# Designing a minibinder for an OmpA/MotB domain

How can one small protein fit a surface that combines a proline-rich loop, a strand and a helix, with oily side chains lying beside polar and charged ones? This is the problem posed by a site on the OmpA/MotB domain protein from Thiorhodococcus.

Target sequence: MRKTSVRFALAMGFVSAFTLAGCSSVPKNSPPPPAPVPTFTLEGVNFANDSDRLSASADSTLTQAADALKQMPEQPYEVAGYTDSNASDAYNQDLSERRAMRVRSRLIDLGVPGSQLTAKGYGESQPVADNATASGRAANRRVEIRPF

Starting binder, 67 residues: QAVIVGALLAGGSGGSRSRRRLLRRQLRRAEAEARRARRNARSSRDERYYKMYKAIIKLARQQLRKA

The two are predicted to dock like this:
């Protein structure tokens, strides 16, 4: 009882996200999962209203984000653009995509390998704050740099 | 804590005291994760992961000084 249960209880310290899927009958000898990589949220990357133009303060932030990304060039990241809810879905989709591409382009100029980055606009979807308030809308006008 | 929101950027609205408190909390979490990553580093990938966290901590500290 004790020997067999301990060895193949499959309850030992590897109960990871993989094992929680119920498909983690993976052999015990599998290498441990890689450590999670951080997500970058660039909430302070300001665009003028209806613009894809980056401010000077955003450039300092992007320089430092690029330095972090270059430490793990093998880890792909997505530059995800978002808007608030004040315009049509189609308009916001296009604007968010342009903002994401602008940020990606700047990161490449700062030395991030182009193959490490994709860009995608998400429009007004996935709000992080209340669109009914000015401060909430400002928080929703953001770019996220997240592992892909 | 498996994933940390990395870039903490000034520029949003809201009270500066409340934003500084959030940034400090997030910085402490990143510093704890970096210490853990350093202790557990076993491969060159683990070292690159640690270096990435160091760069993020540097960014967060700089933002706190300006806030």
């Amino acid at each position: 009882m004790r020997k067999t249960s301990v060895r193949f209880a499959l309850a030992m310290g590897f109960v990871s996200a993989f094992t929680l899927a119920g498909c983690s009958s993976v052999p015990k000898n599998s290498p441990p999962p890689p450590a999670p990589v951080p997500t970058f949220t660039l909430e302070g990357v300001n665009f003028a209203n209806d613009s894809d133009r980056l401010s000077a303060s955003a450039d300092s932030t992007l320089t430092q984000a690029a330095d972090a990304l270059k430490q793990m060039p093998e880890q792909p990241y997505e530059v995800a653009g978002y808007t608030d809810s004040n315009a049509s879905d189609a308009y916001n989709q296009d604007l968010s995509e342009r903002r994401a591409m602008r940020v990606r382009s700047r990161l490449i100029d700062l030395g991030v390998p182009g193959s490490q980055l994709t860009a995608k606009g998400y429009g007004e979807s996935q709000p992080v704050a209340d669109n009914a308030t000015a401060s909430g809308r400002a928080a929703n006008r953001r770019v996220e740099i997240r592992p892909f | 804590q498996a994933v940390i929101v990395g870039a903490l950027l000034a520029g949003g609205s809201g009270g500066s005291r409340s934003r500084r408190r959030l940034l400090r909390r997030q910085l402490r979490r990143a510093e704890a994760e970096a210490r853990r990553a350093r202790r557990n580093a076993r491969s060159s990938r683990d070292e690159r992961y640690y270096k990435m966290y160091k760069a993020i901590i540097k960014l967060a500290r700089q933002q706190l000084r300006k806030a």

All structures and outcomes here come from computation, and none from measurement. Each round alters the parent, the best binder so far, and its changes carry forward only if predicted binding improves.

## Round 1

What follows from changing alanine 2 to phenylalanine, leucine 8 to phenylalanine and arginine 45 to glutamate?

Prediction: The modelled interaction gets weaker. In the parent, Ala2 and Leu8 graze target Pro36 and Thr41, while Arg45, in the second helix, rests on target Met72. The variant cannot be placed reliably, so the cause stays open.

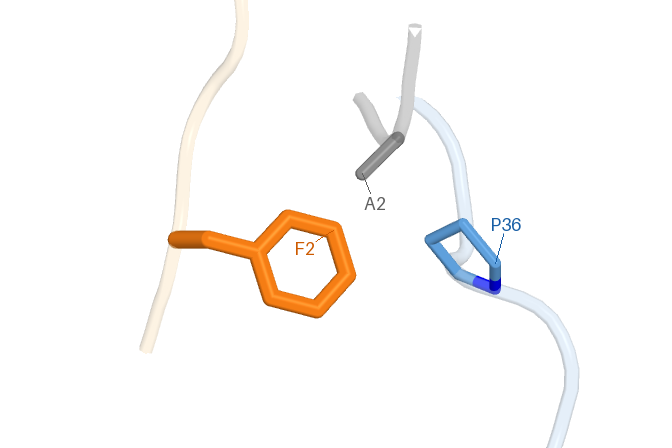
Alanine 2 to phenylalanine, overlaid on the parent's pose, with the old side chain gray, the new one orange and target Pro36 blue. Only one of the repeated predictions is pictured each time, with dashes for its possible hydrogen bonds; the text counts only contacts that most of the models share.

## Round 2

How does the binder fare with serine 13 to leucine and arginine 45 to leucine?

Prediction: It is expected to bind more weakly. The parent's loop residue Ser13 brushes target Ser135, but the variant has no dependable binding position. Both rounds so far remove Arg45 from target Met72, suggesting, without isolating, a role for it.

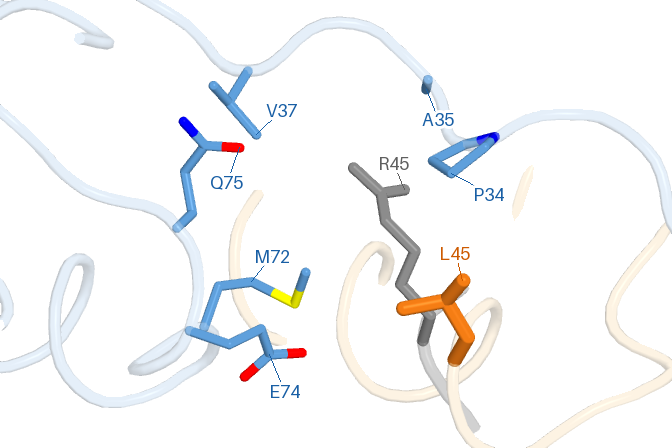
Arginine 45 to leucine, with target Val37, Met72 and Glu74.

## Round 3

What do glycine 15 to methionine and tyrosine 49 to leucine do?

Prediction: Predicted binding is improved, and both changes stay. Leu49, in the second helix, keeps tyrosine's contacts with target Ala35, Val37 and Met72 but gives up Pro36, including a hydrogen bond to its backbone. Loop residue Met15 makes no lasting contact. Binder Ala7 gains a backbone hydrogen bond with target Thr41, Arg19 a salt bridge with target Glu43, and Met52 contact with target Phe40. The smaller leucine may let the binder settle better.

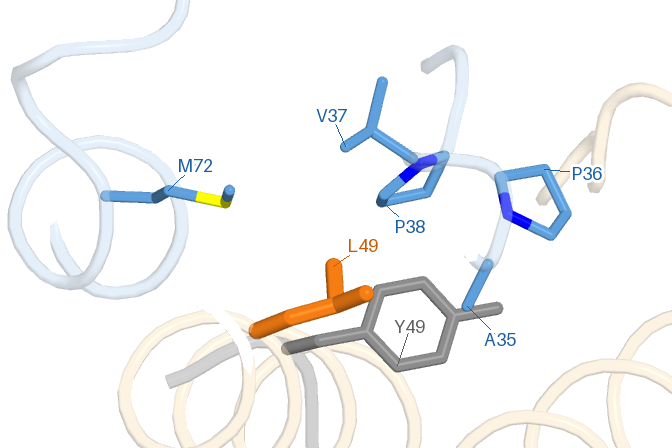
Tyrosine 49 to leucine, with target Ala35, Pro36, Val37 and Met72.

## Round 4

What if alanine 10, arginine 36 and glutamine 63 all change to leucine?

Prediction: Predicted binding is essentially unchanged. Binder Leu10 only skims the surface, Leu36 loses a hydrogen bond to the backbone of target Pro33, and Leu63 loses a faint contact with target Thr61. None of the leucines finds firm packing.

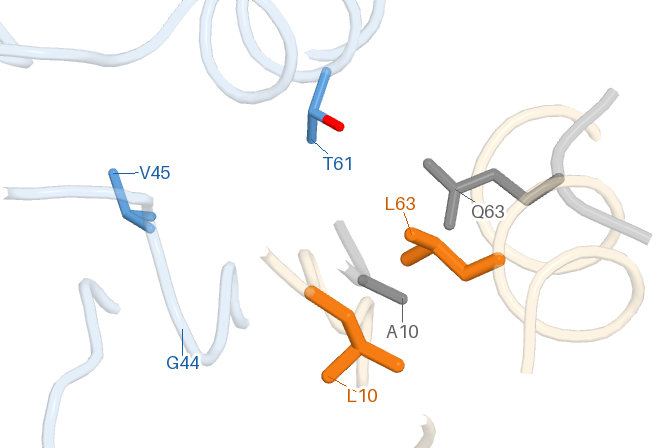
Alanine 10 and glutamine 63 to leucine, with target Gly44, Val45 and Thr61.

## Round 5

How do arginine 45 to leucine and leucine 49 to phenylalanine compare with the parent?

Prediction: The variant scores far below it. Both original side chains lie against target Met72, and replacing them leaves no trustworthy model of the complex. The lost charge, the bulkier ring or both could be responsible.

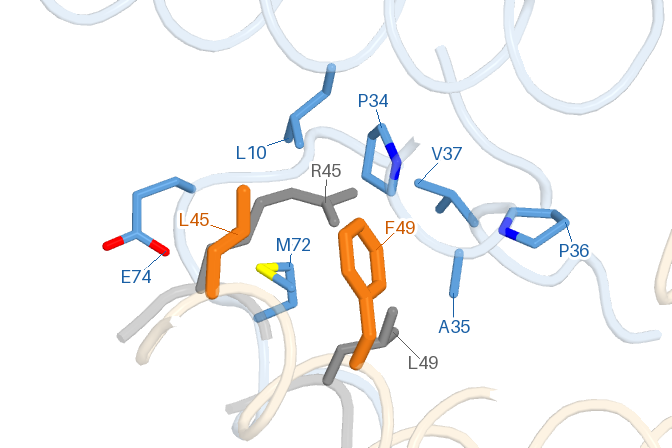
Leucine 49 to phenylalanine and arginine 45 to leucine, with target Ala35, Val37, Met72 and Glu74.

## Round 6

What comes of methionine 52 to lysine with isoleucine 56 to threonine?

Prediction: The modelled interaction gets much weaker. From the parent's second helix, Met52 nestles among target Pro38, Phe40, Ala68, Leu69, Met72 and Tyr77, and Ile56 shares the first three. The variant finds no convincing placement, probably because burying charged or polar groups in this oily patch is costly.

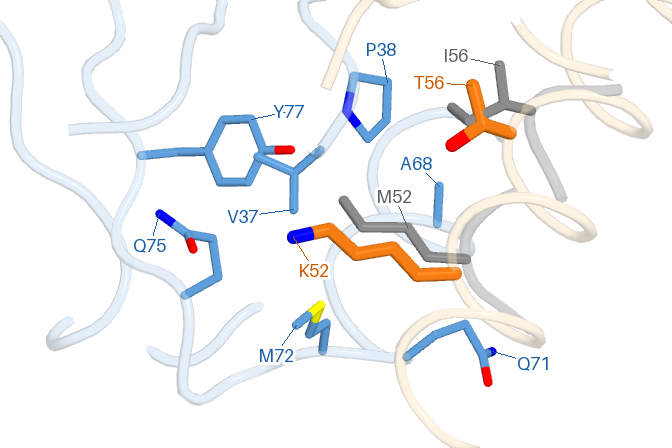
Methionine 52 to lysine and isoleucine 56 to threonine, overlaid on the parent's pose, with target Pro38, Ala68, Met72 and Tyr77.

## Round 7

What happens with isoleucine 4 to leucine and leucine 49 to tyrosine?

Prediction: Predicted binding is reduced. Strand position 4 loses its light touch on target Thr39 and Thr41. Tyr49 recovers its hydrogen bond to target Pro36, but the binder shifts, separating Ala7 from target Thr41, Met52 from target Phe40 and Ile56 from target Ala68. This partly reverses round 3, suggesting that tyrosine's bond comes at the expense of the wider fit.

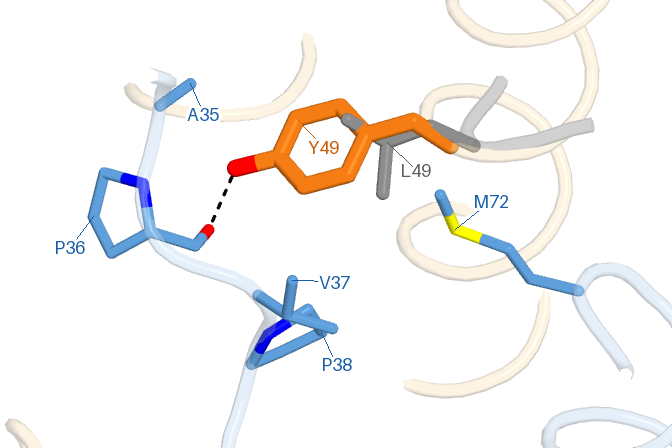
Leucine 49 to tyrosine, with target Ala35, Pro36, Val37 and Met72.

## Round 8

What is the effect of serine 18 to alanine and glutamate 33 to valine, both in the first helix?

Prediction: The variant is expected to be a much stronger binder and becomes the parent. Ala18 has no stable target contact, and Val33 only grazes target Ala35 and Pro36, where glutamate lay against the proline. Elsewhere, binder Ala7 gains a backbone hydrogen bond with target Glu43, and Leu9 meets target Val45. The benefit may be indirect, since the changed residues' own contacts do not explain it.

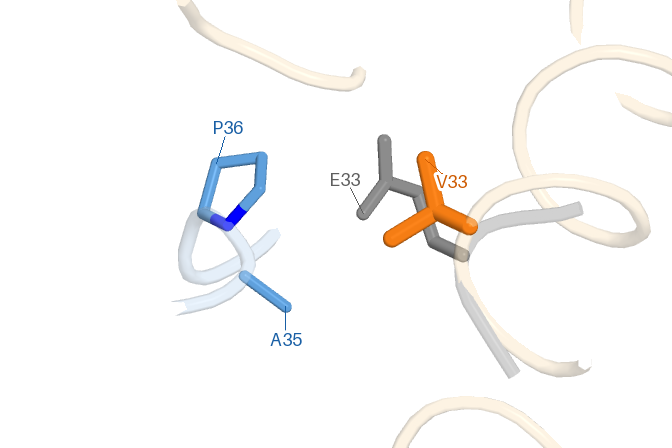
Glutamate 33 to valine, with target Ala35 and Pro36.

## Round 9

What does glutamine 62 to asparagine do alone?

Prediction: The design scores above the parent and replaces it. Both amides hydrogen-bond from the second helix to target Gln64. Asparagine is one carbon shorter, but the contacts reveal no reason for the gain.

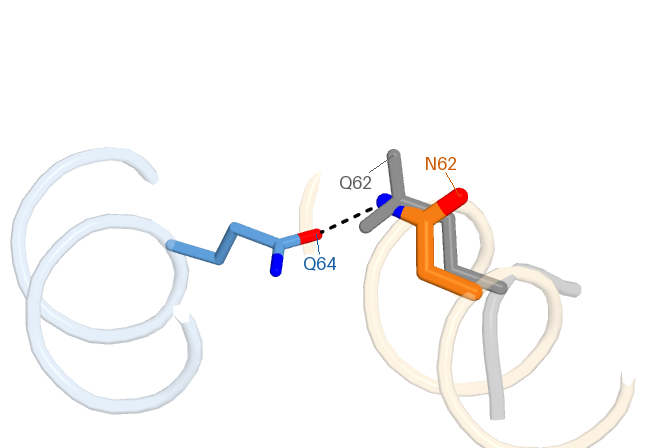
Glutamine 62 to asparagine, with target Gln64.

## Round 10

Where do isoleucine 4 to aspartate and leucine 22 to isoleucine lead?

Prediction: Predicted binding is sharply reduced. Binder Asp4 loses isoleucine's packing against target Thr39, while position 22, in the first helix, has no regular contact either way. Although binder Met52 picks up target Phe40, backbone bonds from Val5, Ala7 and Leu9 to target Thr41 and Glu43 disappear. Aspartate, a poor strand former, plausibly disrupts this pairing.

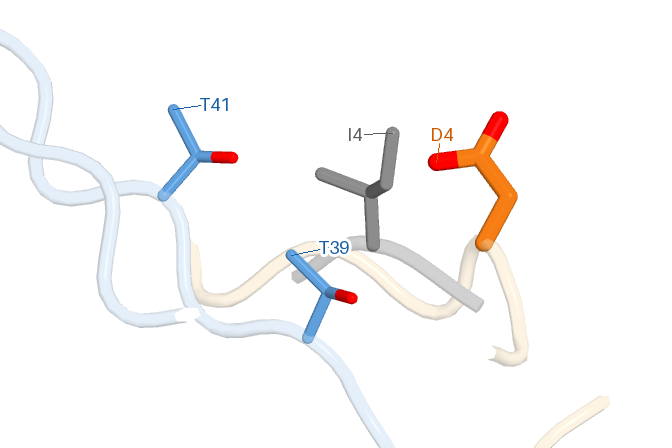
Isoleucine 4 to aspartate, with target Thr39 and Thr41.

## Round 11

What if leucine 22 to isoleucine comes with isoleucine 56 to valine?

Prediction: The variant scores about level with the parent, which stays. Val56 still covers target Pro38 and Phe40, and binder Leu59 trades target Thr61 for Phe40. Ile22, still away from the interface, appears tolerated, pointing to Asp4 as the likely problem in round 10.

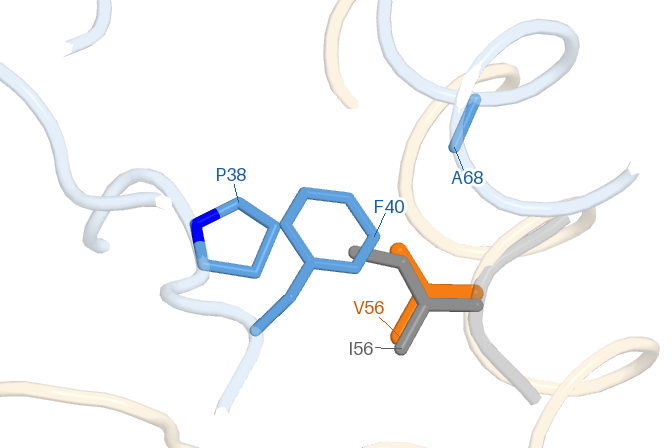
Isoleucine 56 to valine, with target Pro38, Phe40 and Ala68.

## Round 12

How does the design respond to glycine 6 to tyrosine, arginine 17 to proline and alanine 37 to leucine?

Prediction: The modelled interaction gets stronger, and all three carry forward. Tyr6 in the strand and Leu37 in the first helix turn glancing contacts into packing against target Thr41 and Ala35, respectively. Pro17 has no persistent partner. Binder Met52 and Leu59 also reach target Phe40. Fuller surface coverage may explain the gain, though no change is isolated.

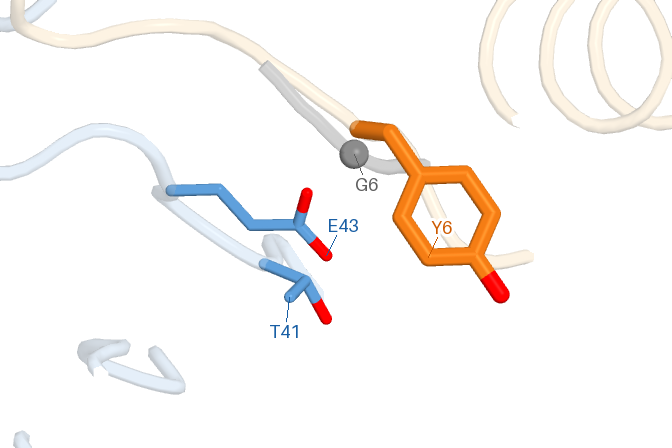
Glycine 6 to tyrosine, with target Thr41 and Glu43.

## Round 13

What results from arginine 19 to histidine and alanine 55 to isoleucine?

Prediction: A weaker binder is expected. In the first helix, His19 replaces the salt bridge to target Glu43 with a hydrogen bond. In the second, Ile55 spreads beyond target Ala68 to Asp67 and Gln71, yet binder Leu8 and Leu9 lose backbone hydrogen bonds to target Thr61, Ser57 and Ala58. Lost charge attraction or crowding against the target helix could each contribute.

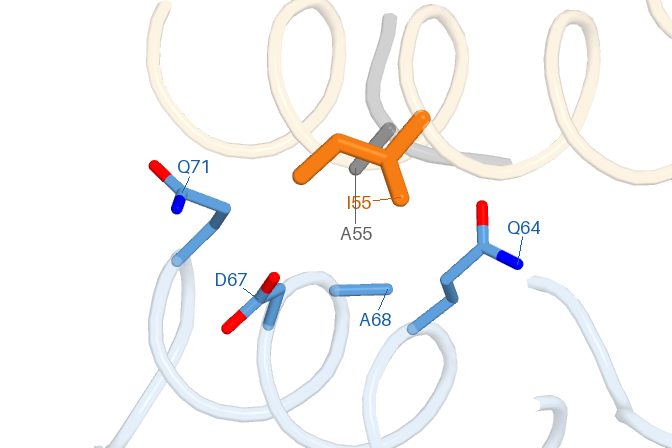
Alanine 55 to isoleucine, with target Gln64, Asp67, Ala68 and Gln71.

## Round 14

What about methionine 52 to isoleucine with leucine 59 to threonine?

Prediction: Predicted binding is greatly reduced. Binder Ile52 touches target Ala68, Gln71 and Met72 but misses Pro38, Phe40, Leu69 and Tyr77. Thr59 hydrogen-bonds to target Gln64 and leaves Phe40. The binder shifts, and its Val3 and Val5 lose their backbone pairing. These shorter, branched side chains probably cannot fill the hydrophobic patch.

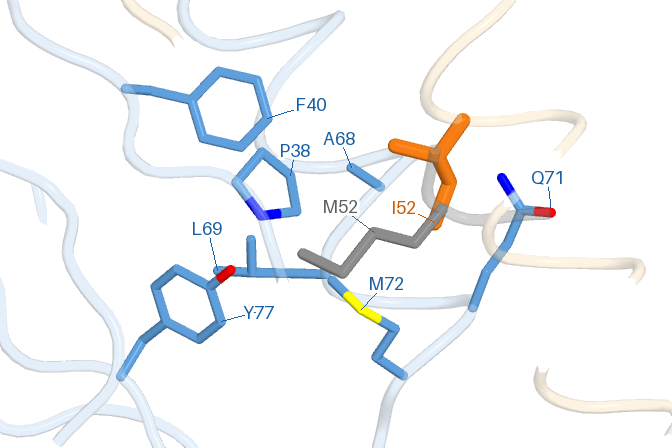
Methionine 52 to isoleucine, with target Pro38, Phe40, Ala68, Leu69, Met72 and Tyr77.

## Round 15

How do leucine 49 to serine and glutamine 63 to tryptophan fare?

Prediction: The design scores far below the parent. Ser49 bonds to the backbone of target Pro36 but abandons Ala35 and Met72. Trp63 merely brushes target Thr61, where glutamine made a hydrogen bond, and the binder's strand loses contacts too. As with tyrosine, a bond from position 49 seems a poor trade, though tryptophan may share the blame.

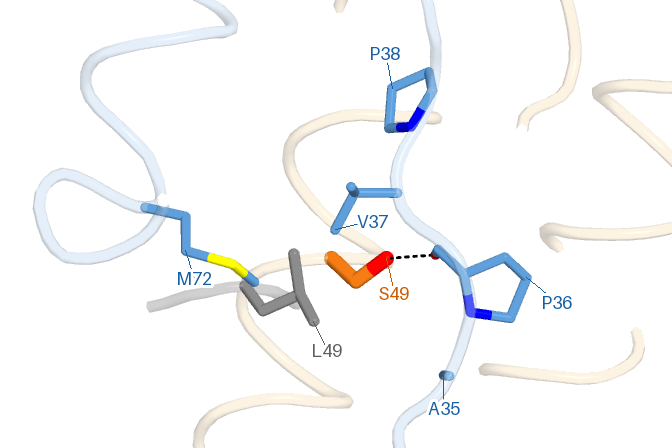
Leucine 49 to serine, with target Ala35, Pro36 and Met72.

## Round 16

What does asparagine 62 to glutamine do in this parent?

Prediction: The modelled interaction holds about steady, so Asn62 remains. Either amide bonds to target Gln64, and the advantage in round 9 may depend on the surrounding sequence.

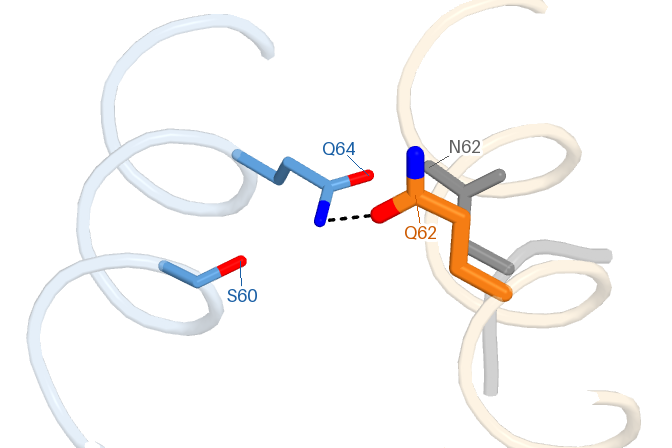
Asparagine 62 to glutamine, with target Ser60 and Gln64.

## Round 17

What follows from glutamine 1 to leucine and alanine 10 to valine?

Prediction: Predicted binding is reduced. Binder position 1 grazes target Pro36 either way. Val10 loses alanine's backbone bond with target Gly44, and neighbouring Leu9 loses its bonds to target Ser57 and Ala58. Since leucine at position 10 appears tolerated in round 4, valine's branching next to the backbone may matter more than size.

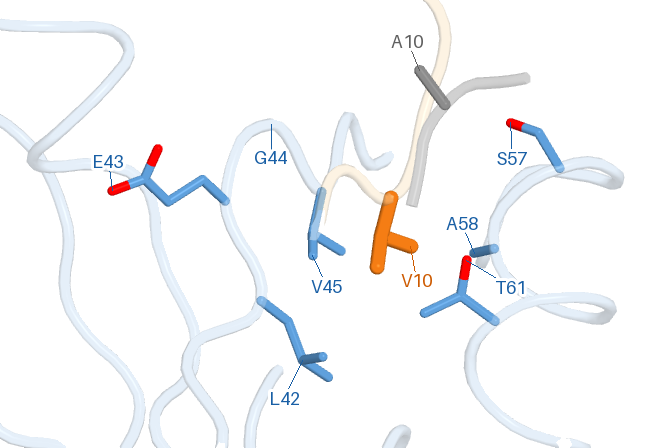
Alanine 10 to valine, with target Gly44, Val45, Ser57 and Ala58.

## What this target wants

The best design comes from round 12 and scores far above the start, with a confidently predicted interface.

Final sequence: QAVIVYALLAGGSGMSPARRRLLRRQLRRAEAVARRLRRNARSSRDERLYKMYKAIIKLARNQLRKA

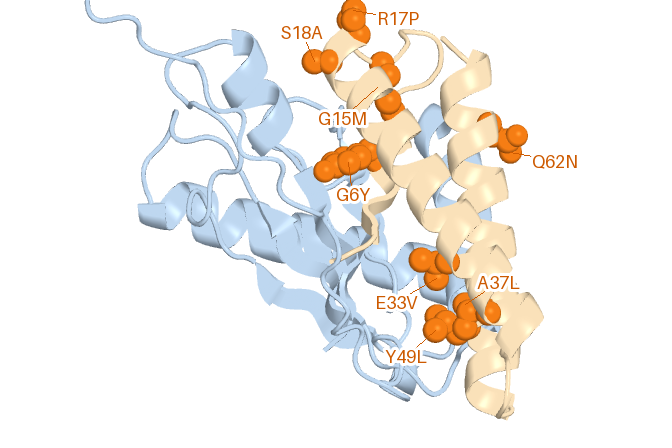
The final complex, with the target pale blue, the binder pale orange and side chains that differ from the start as orange spheres.

The predictions favor a nonpolar face on the binder's second helix. Long, flexible Met52 sits in the patch around target Phe40, Leu69 and Tyr77, supported by Leu49, Leu59 and isoleucine or valine at 56. They also favor backbone pairing of binder residues 3 to 10 along target Thr39 to Gly44, with strand-forming Ile4, Tyr6 against target Thr41, hydrophobic Leu9 against target Leu42, Val45 and Leu62, and alanine at 10.

Around this core, the preferred design keeps Arg19 paired with target Glu43, Arg48 with target Glu74, Arg45 against target Met72, and an amide at 62 for target Gln64.

Although most changes come in groups, the predictions argue against polar side chains at binder positions 49, 52, 56 and 59, aromatic rings at 49, aspartate at 4, and branching next to the backbone at 10, 52 or 55.